# Editing a nanobody against ribosomal protein L7Ae

The starting design is a nanobody that lies across helices, a strand and neighbouring loops of its target, ribosomal protein L7Ae from Lactobacillus iners. Every structure and binding outcome here is computed, and none comes from an experiment.

Target: MINRLNNKALNMLGLAQKAGKMVGGYDATNIAILNKKAILVFIASDISNNTREKVLFACQKNNINVCRQFSTAELSHIMGKNRKILAVTDSGFAKAIMKKINEGE

Starting binder: EVQLVESGGGLVQAGGSLRLFCAASGFTVSKYDMAWLRQAPGKRREWVALIENDGRTSYAKSVKDRFTISRDNAKNTVSLQMNSLKPEDTAIYFCAKLRTGYSISNASWGQGTQVTVSS

Co-folded model of the target and the binder:
């Protein structure tokens, strides 16, 4: 069950999806990280440890913020397909999403 | 006030071991992602190990299977056990408090502790 503040962050992620300001999946996200297009990366909370480490390492190397609090189910609901990893590619959406996550802390 | 104080650094021969400690005050370490980072001369600061608030750990490829991050919630400390040390591990090591999901650019960290590994 998504709590009220997490719903706001996920709703903003849905808007970023509709605006074409994100990529989904491991390969597309990794390309976005390497090409300096990824601003905020999501890693499903239930992803395998090996994949989590690889993405975390790439994000830290490139100074990219990571959200790890949403499950595969929550991310997949927003994307409309099974997604464990995705990236927001617009700084405005990324800042707005991070603000909503911070309000939930 | 949030404070992080690193200790346990020193000079050690290659193949040796050191244990670094991070004493935290002003917050509860188990509520945050905590990390060890390092900065070698002429290089950017890089993350070494992460312990998430739920206890999951992650390591840089260069230190995996040699270093172990852990925390002691009773003492409010985070530690880094470093085994099989190599000269390329020479760096200033920093303990960092991260807000869950944030990169190291948004972290609080201490003054660091020097680790020097001689060949």
């Amino acid at each position: 069950m998504i709590n009220r503040l997490n719903n706001k962050a996920l709703n903003m992620l849905g808007l970023a999806q509709k605006a074409g300001k994100m990529v989904g999946g491991y390969d597309a996200t990794n390309i976005a990280i390497l090409n300096k297009k990824a601003i905020l990366v999501f890693i499903a909370s239930d992803i395998s440890n090996n994949t989590r480490e690889k993405v975390l390492f790439a994000c830290q190397k490139n100074n990219i913020n990571v959200c790890r609090q949403f499950s595969t189910a929550e991310l997949s609901h927003i994307m409309g397909k099974n997604r464990k990893i995705l990236a927001v590619t617009d700084s405005g959406f990324a800042k707005a999403i991070m603000k909503k996550i911070n309000e939930g802390e | 006030e949030v404070q992080l104080v690193e200790s346990g650094g020193g000079l050690v021969q290659a193949g040796g071991s050191l244990r670094l400690f991070c004493a935290a005050s002003g917050f509860t370490v188990s509520k945050y992602d905590m990390a060890w980072l390092r900065q070698a001369p002429g290089k950017r600061r890089e993350w070494v190990a992460l312990i998430e608030n739920d206890g999951r750990t992650s390591y840089a490829k260069s230190v995996k299977d040699r270093f172990t991050i852990s925390r002691d919630n009773a003492k409010n400390t985070v530690s880094l056990q470093m085994n099989s040390l190599k000269p390329e591990d020479t760096a200033i090591y920093f303990c960092a408090k991260l807000r869950t999901g944030y990169s190291i650019s948004n972290a609080s960290w201490g003054q660091g502790t020097q680790v020097t590994v001689s060949s």

Numbering runs sequentially along each chain. In the binder's CDR2, E52 forms salt bridges with target R52 and R68, and CDR1 residue D33 also pairs with target R68. Framework W47 rests against target F57 and Q60. CDR3 follows the target's N65–V66 strand and reaches its N102 and E105. Each design is compared with the incumbent, the best design so far.

## E52→R/S105→G

Would the binder bind better or worse after E52→R/S105→G? Far worse, by prediction, so the start remains the incumbent. Binder E52 pairs with target R52 and R68, and binder S105 hydrogen-bonds to target N63, but the variant cannot be placed reliably. Repulsion between arginines is plausible, though neither edit is isolated.

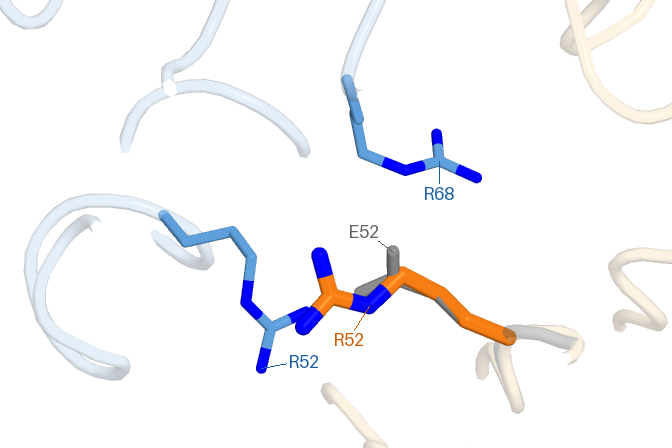
E52→R laid onto the earlier pose, with the old side chain gray, the new one orange and target R52 and R68 blue. Dashes in these pictures mark polar contacts in a single prediction; the text follows the consensus of the predictions, so the two can differ.

## G101→W/Y102→S

Does G101→W/Y102→S help or harm binding? Neither, really, in the model, and the incumbent stays. The tryptophan keeps glycine's backbone hydrogen bond to target V66 and adds packing against target C67, M98, I101 and N102. The serine loses tyrosine's hold on target N102, so a gain and a loss may cancel.

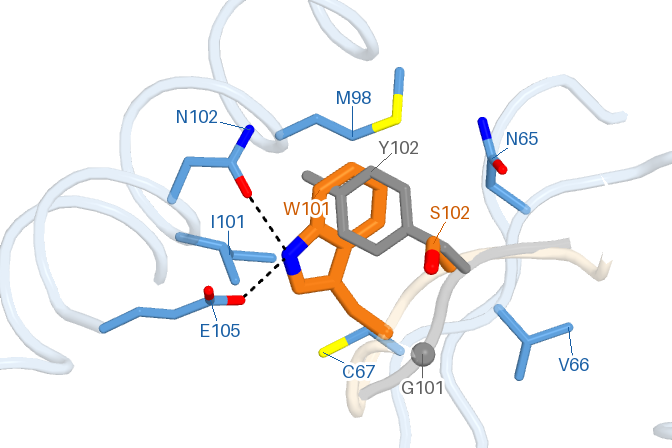
G101→W/Y102→S near target V66, C67, M98, I101 and N102.

## R56→E/Y59→W

What is the expected outcome of R56→E/Y59→W? Probably much weaker binding, so both edits are dropped. Binder R56 hydrogen-bonds to the backbone of target S45, and binder Y59 grazes target E53. The variant finds no dependable pose. Glutamate might seem suited to nearby target R52, so the contacts leave the loss largely unexplained.

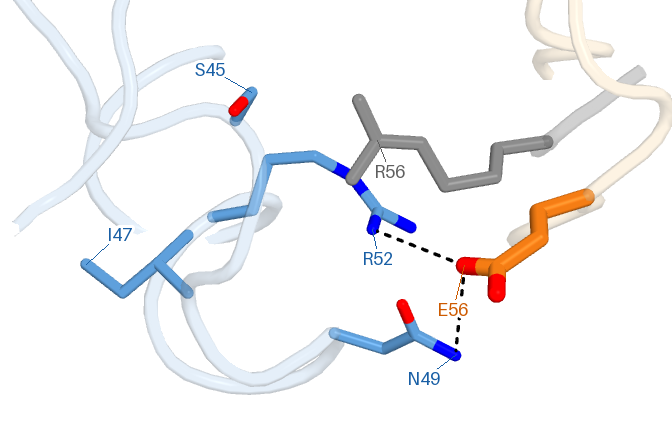
R56→E beside target S45, I47, N49 and R52.

## G101→V

Would binding be better or worse after G101→V? Far better, the model predicts, and this design becomes the incumbent. Glycine offers a backbone hydrogen bond to target V66. Valine instead nestles against target C67, M98, I101 and N102, bonding to the last through its backbone. Binder T100 also gains contacts with target I101 and E105. A compact nonpolar side chain likely buries this largely hydrophobic patch and steadies the loop.

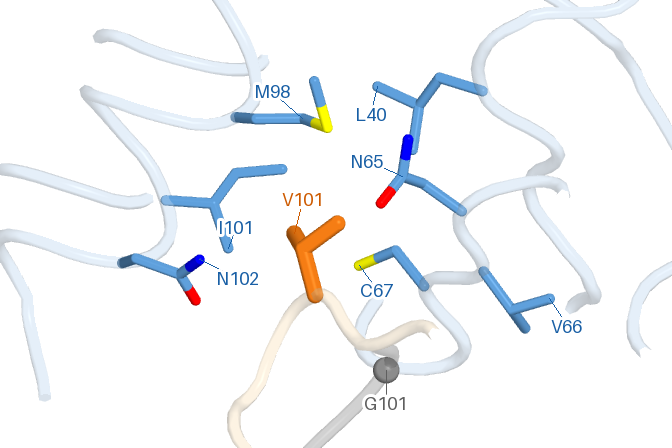
G101→V among target L40, C67, M98, I101 and N102.

## S105→N

Does S105→N help or harm? Neither, as predicted, so serine stays. Asparagine turns a glancing contact with target N63 into a hydrogen bond, while binder T100 loses one to target E105. Surface hydrogen bonds compete with water and often add little.

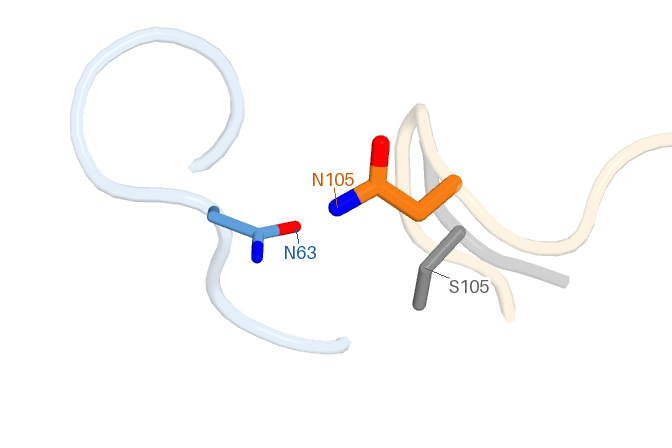
S105→N beside target N63.

## V101→T/S103→L

What should be expected of V101→T/S103→L? Probably greatly diminished binding, and the incumbent stands. Of valine's partners, threonine keeps only target I101, while leucine gives up serine's hydrogen bond to target N65. Binder R56 and T100 lose contacts too. Threonine has valine's shape, but its hydroxyl may suit the patch poorly, although either edit could be responsible.

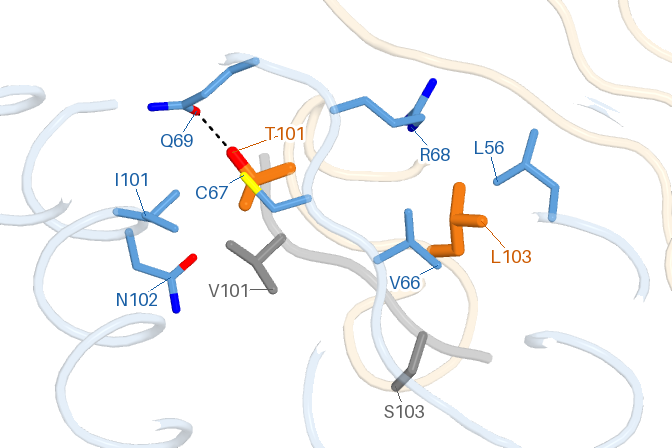
V101→T/S103→L near target V66, C67, I101 and N102.

## Y102→D

Would the binder fare better or worse with Y102→D? Far worse, according to the prediction, so tyrosine stays. In the incumbent, binder Y102 lies against target V66, their backbones hydrogen-bonded. With aspartate, no trustworthy pose emerges. A short, charged side chain probably cannot replace the ring along this strand.

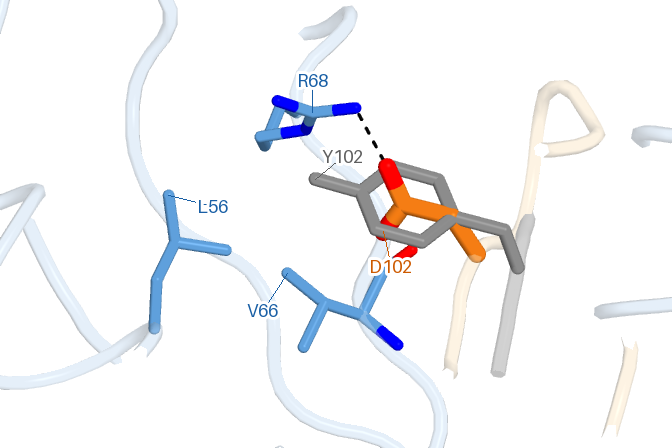
Y102→D near target L56, V66 and R68.

## E52→Y/T57→D

Is E52→Y/T57→D a help or a harm? Neither, really: modelled binding is similar, and the edits are not kept. Tyrosine trades glutamate's salt bridges for packing against target R52, L56 and R68. The backbone hydrogen bond from binder position 57 moves from target R52 to N49. Binder L50 gains contact with target F57, while binder R56 loses contacts. New packing may offset the lost charge pairing.

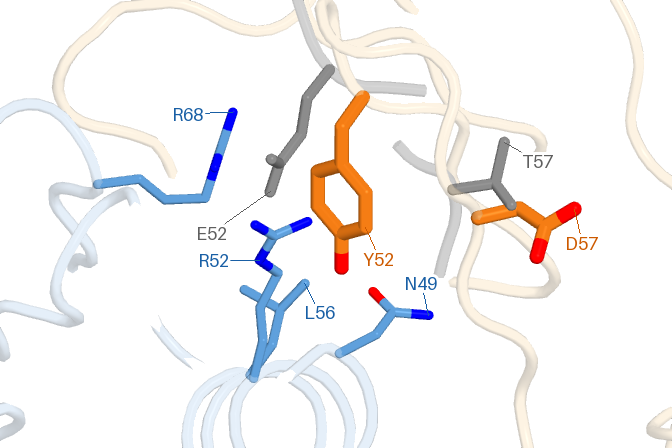
E52→Y/T57→D beside target N49, R52, L56 and R68.

## R99→E

What is the expected effect of R99→E? Probably diminished binding, so arginine stays. Binder R99 leans on target N102 and forms a salt bridge with target E105. Glutamate makes no lasting contact, and a new hydrogen bond from binder R44 to the backbone of target K61 apparently fails to compensate.

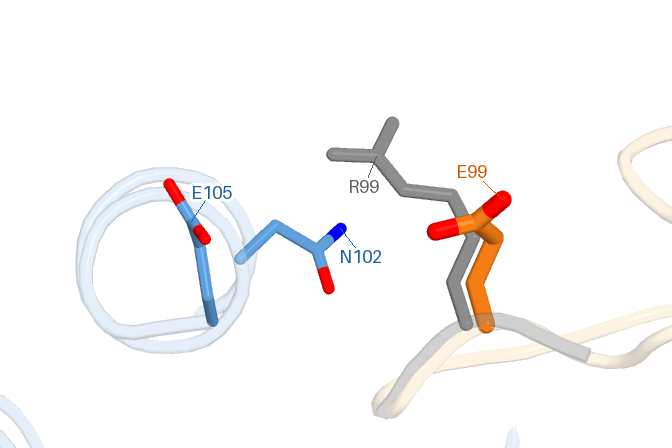
R99→E near target N102 and E105.

## T100→R/S103→N

Would binding be better or worse after T100→R/S103→N? Better, by prediction, and both edits carry forward. Like threonine, arginine contacts target Q69, I101 and E105, but it also reaches target G104 and hydrogen-bonds to its backbone. Asparagine preserves serine's hydrogen bond to target N65, with less packing. Arginine's reach may suit the target's acidic chain end, but neither edit can take sole credit.

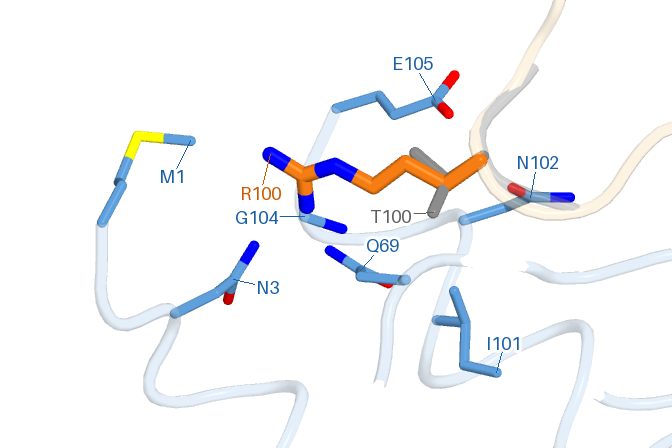
T100→R near target Q69, I101, G104 and E105.

## R99→S/V101→I

Does R99→S/V101→I help or harm? It harms predicted binding and is set aside. Serine loses arginine's contacts with target N102 and E105. Isoleucine stays on valine's patch but exchanges target N102 for N65, while binder Y102 gains target L56 and R68. The lost salt bridge echoes R99→E, though isoleucine may contribute.

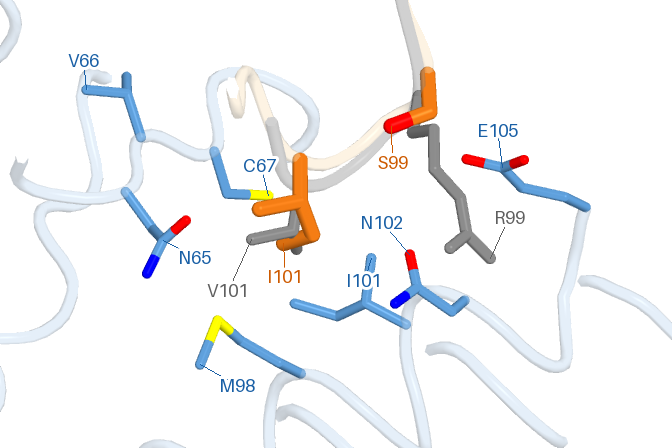
R99→S/V101→I near target N65, C67, M98, I101, N102 and E105.

## V101→I/N103→S

What outcome is expected from V101→I/N103→S? Probably weaker binding, leaving the incumbent in place. Isoleucine gains target N65 but loses target C67 and N102, and serine lacks asparagine's hydrogen bond to target N65. Binder Y102 gains target L56, while binder R99 slips off target N102. Both isoleucine designs fall short, hinting that extra bulk shifts the loop, though neither isolates it.

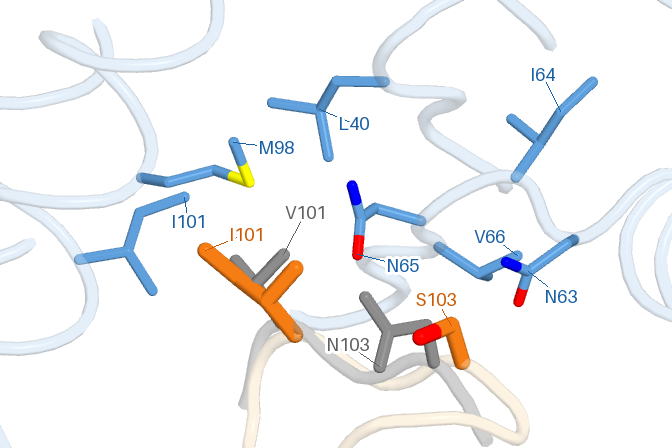
V101→I/N103→S near target I64, N65, M98 and I101.

## S58→G

Would the binder bind better or worse after S58→G? Neither: predicted binding is similar, and serine stays. Glycine gives up a hydrogen bond to target R52 and only brushes target E53 and F57, suggesting that serine's contacts contribute little.

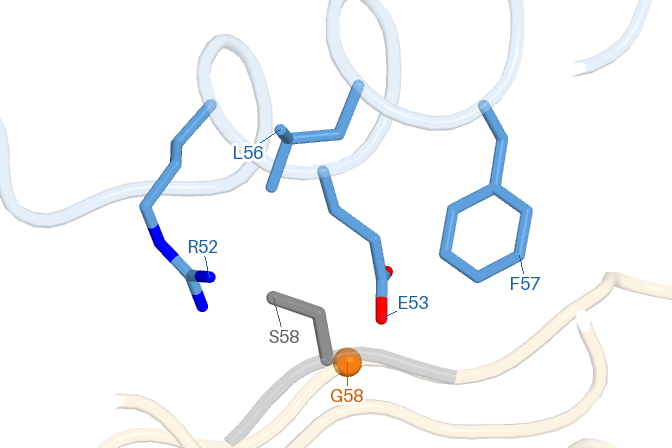
S58→G beside target R52, E53, L56 and F57.

## S58→K/V101→D

Does S58→K/V101→D help or harm? It harms modelled binding greatly, and neither edit is kept. The variant has no convincing placement. Aspartate would bury a charge where valine meets target M98 and I101, and lysine would replace serine near positive target R52. Either could disrupt the interface.

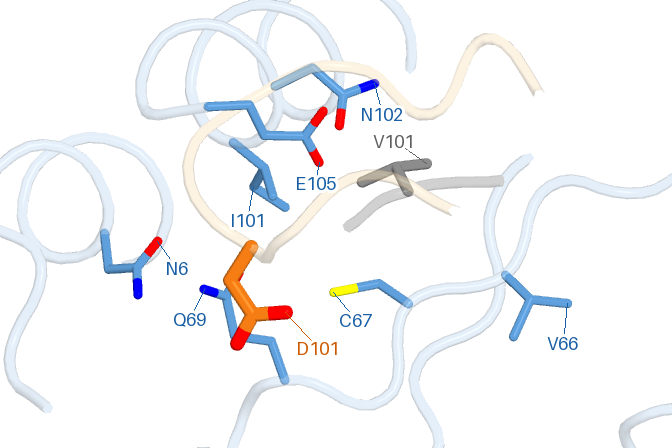
V101→D laid onto the earlier pose, near target V66, C67, I101 and N102.

## N53→D/V101→S

What is the expected result of N53→D/V101→S? Probably much weaker binding, so the incumbent holds. Binder position 53 goes from no stable contact to skimming target R68. Serine keeps target M98 and I101 but loses valine's packing against target C67 and N102. That loss seems the likelier cause, given the other designs with polar replacements for valine.

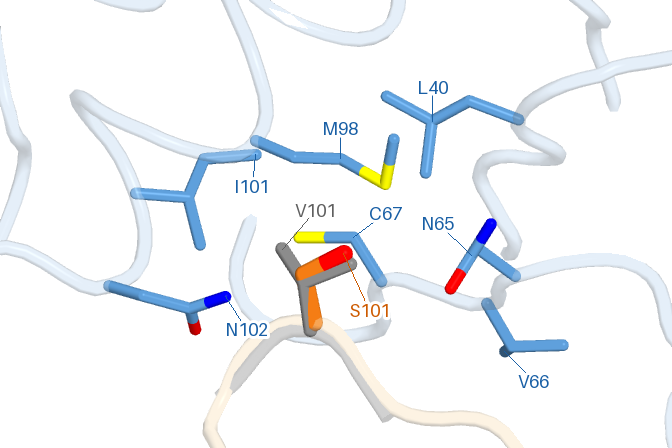
V101→S among target C67, M98, I101 and N102.

## D33→N/R56→G

Would binding be better or worse after D33→N/R56→G? Better, in the prediction, making this the incumbent. Asparagine loses aspartate's salt bridge to target R68. Glycine gives up arginine's hydrogen bonds to the backbones of target S45 and I47, but removes a positive charge beside target R52 and R68. Binder Y102 gains packing with target L56, while binder E52 loses it with target R68. Reduced repulsion may help, yet charge alone cannot explain both this result and R56→E/Y59→W, and neither edit is isolated.

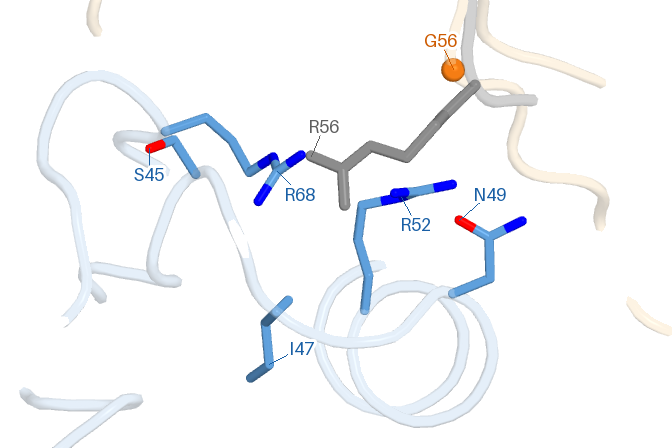
R56→G near target S45, I47, R52 and R68.

## T57→S/V101→R

Does T57→S/V101→R help or harm? It harms predicted binding severely and is dropped. No reliable pose is found. Binder T57 bonds to target R52 through its backbone, as serine also could, so suspicion falls on the long, charged arginine in valine's nonpolar site.

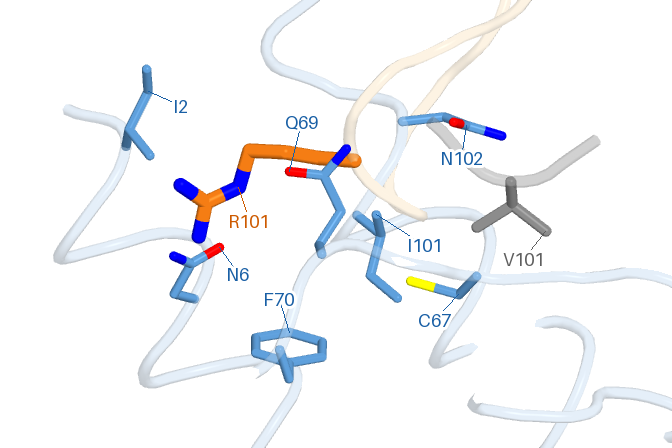
V101→R laid onto the earlier pose, near target C67, Q69, F70, I101 and N102.

## D33→N/R56→G/T100→R/G101→V/S103→N

These accumulated edits give the best design overall. It is predicted to bind far better than the start, with a confidently modelled interface.

Final binder: EVQLVESGGGLVQAGGSLRLFCAASGFTVSKYNMAWLRQAPGKRREWVALIENDGGTSYAKSVKDRFTISRDNAKNTVSLQMNSLKPEDTAIYFCAKLRRVYNISNASWGQGTQVTVSS

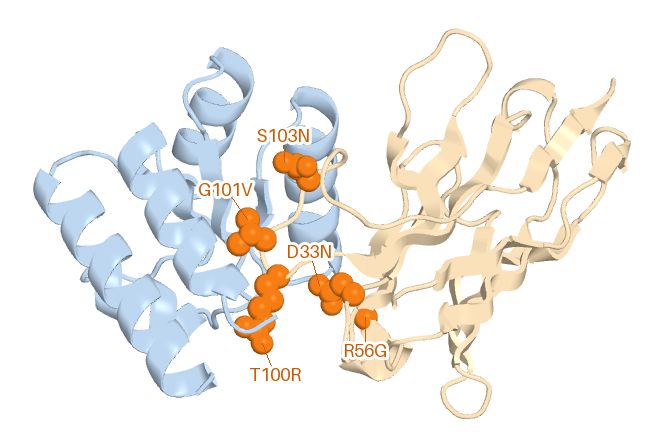
The final complex, with the target pale blue, the binder pale orange and side chains that differ from the start as orange spheres.

The predictions favor an interface carried by CDR3. Binder position 101 does best with compact, nonpolar valine against target C67, M98, I101 and N102. Around it, they favor binder R99 pairing with target E105 and aromatic binder Y102 against target L56 and V66. Binder R100 and N103 are favored together, reaching target G104 and N65 respectively.

Facing target R52 and R68, binder position 52 accepts glutamate or, alongside T57→D, tyrosine. Neutral binder N33 and G56 are favored as a pair, while binder positions 58 and 105 tolerate glycine and asparagine respectively.

The predictions argue against acidic residues at binder positions 99 and 102, and against glycine at 101. Less certainly, because the edits come in pairs, they also disfavor arginine at binder position 52, glutamate at 56, and polar, charged or bulkier replacements for binder V101.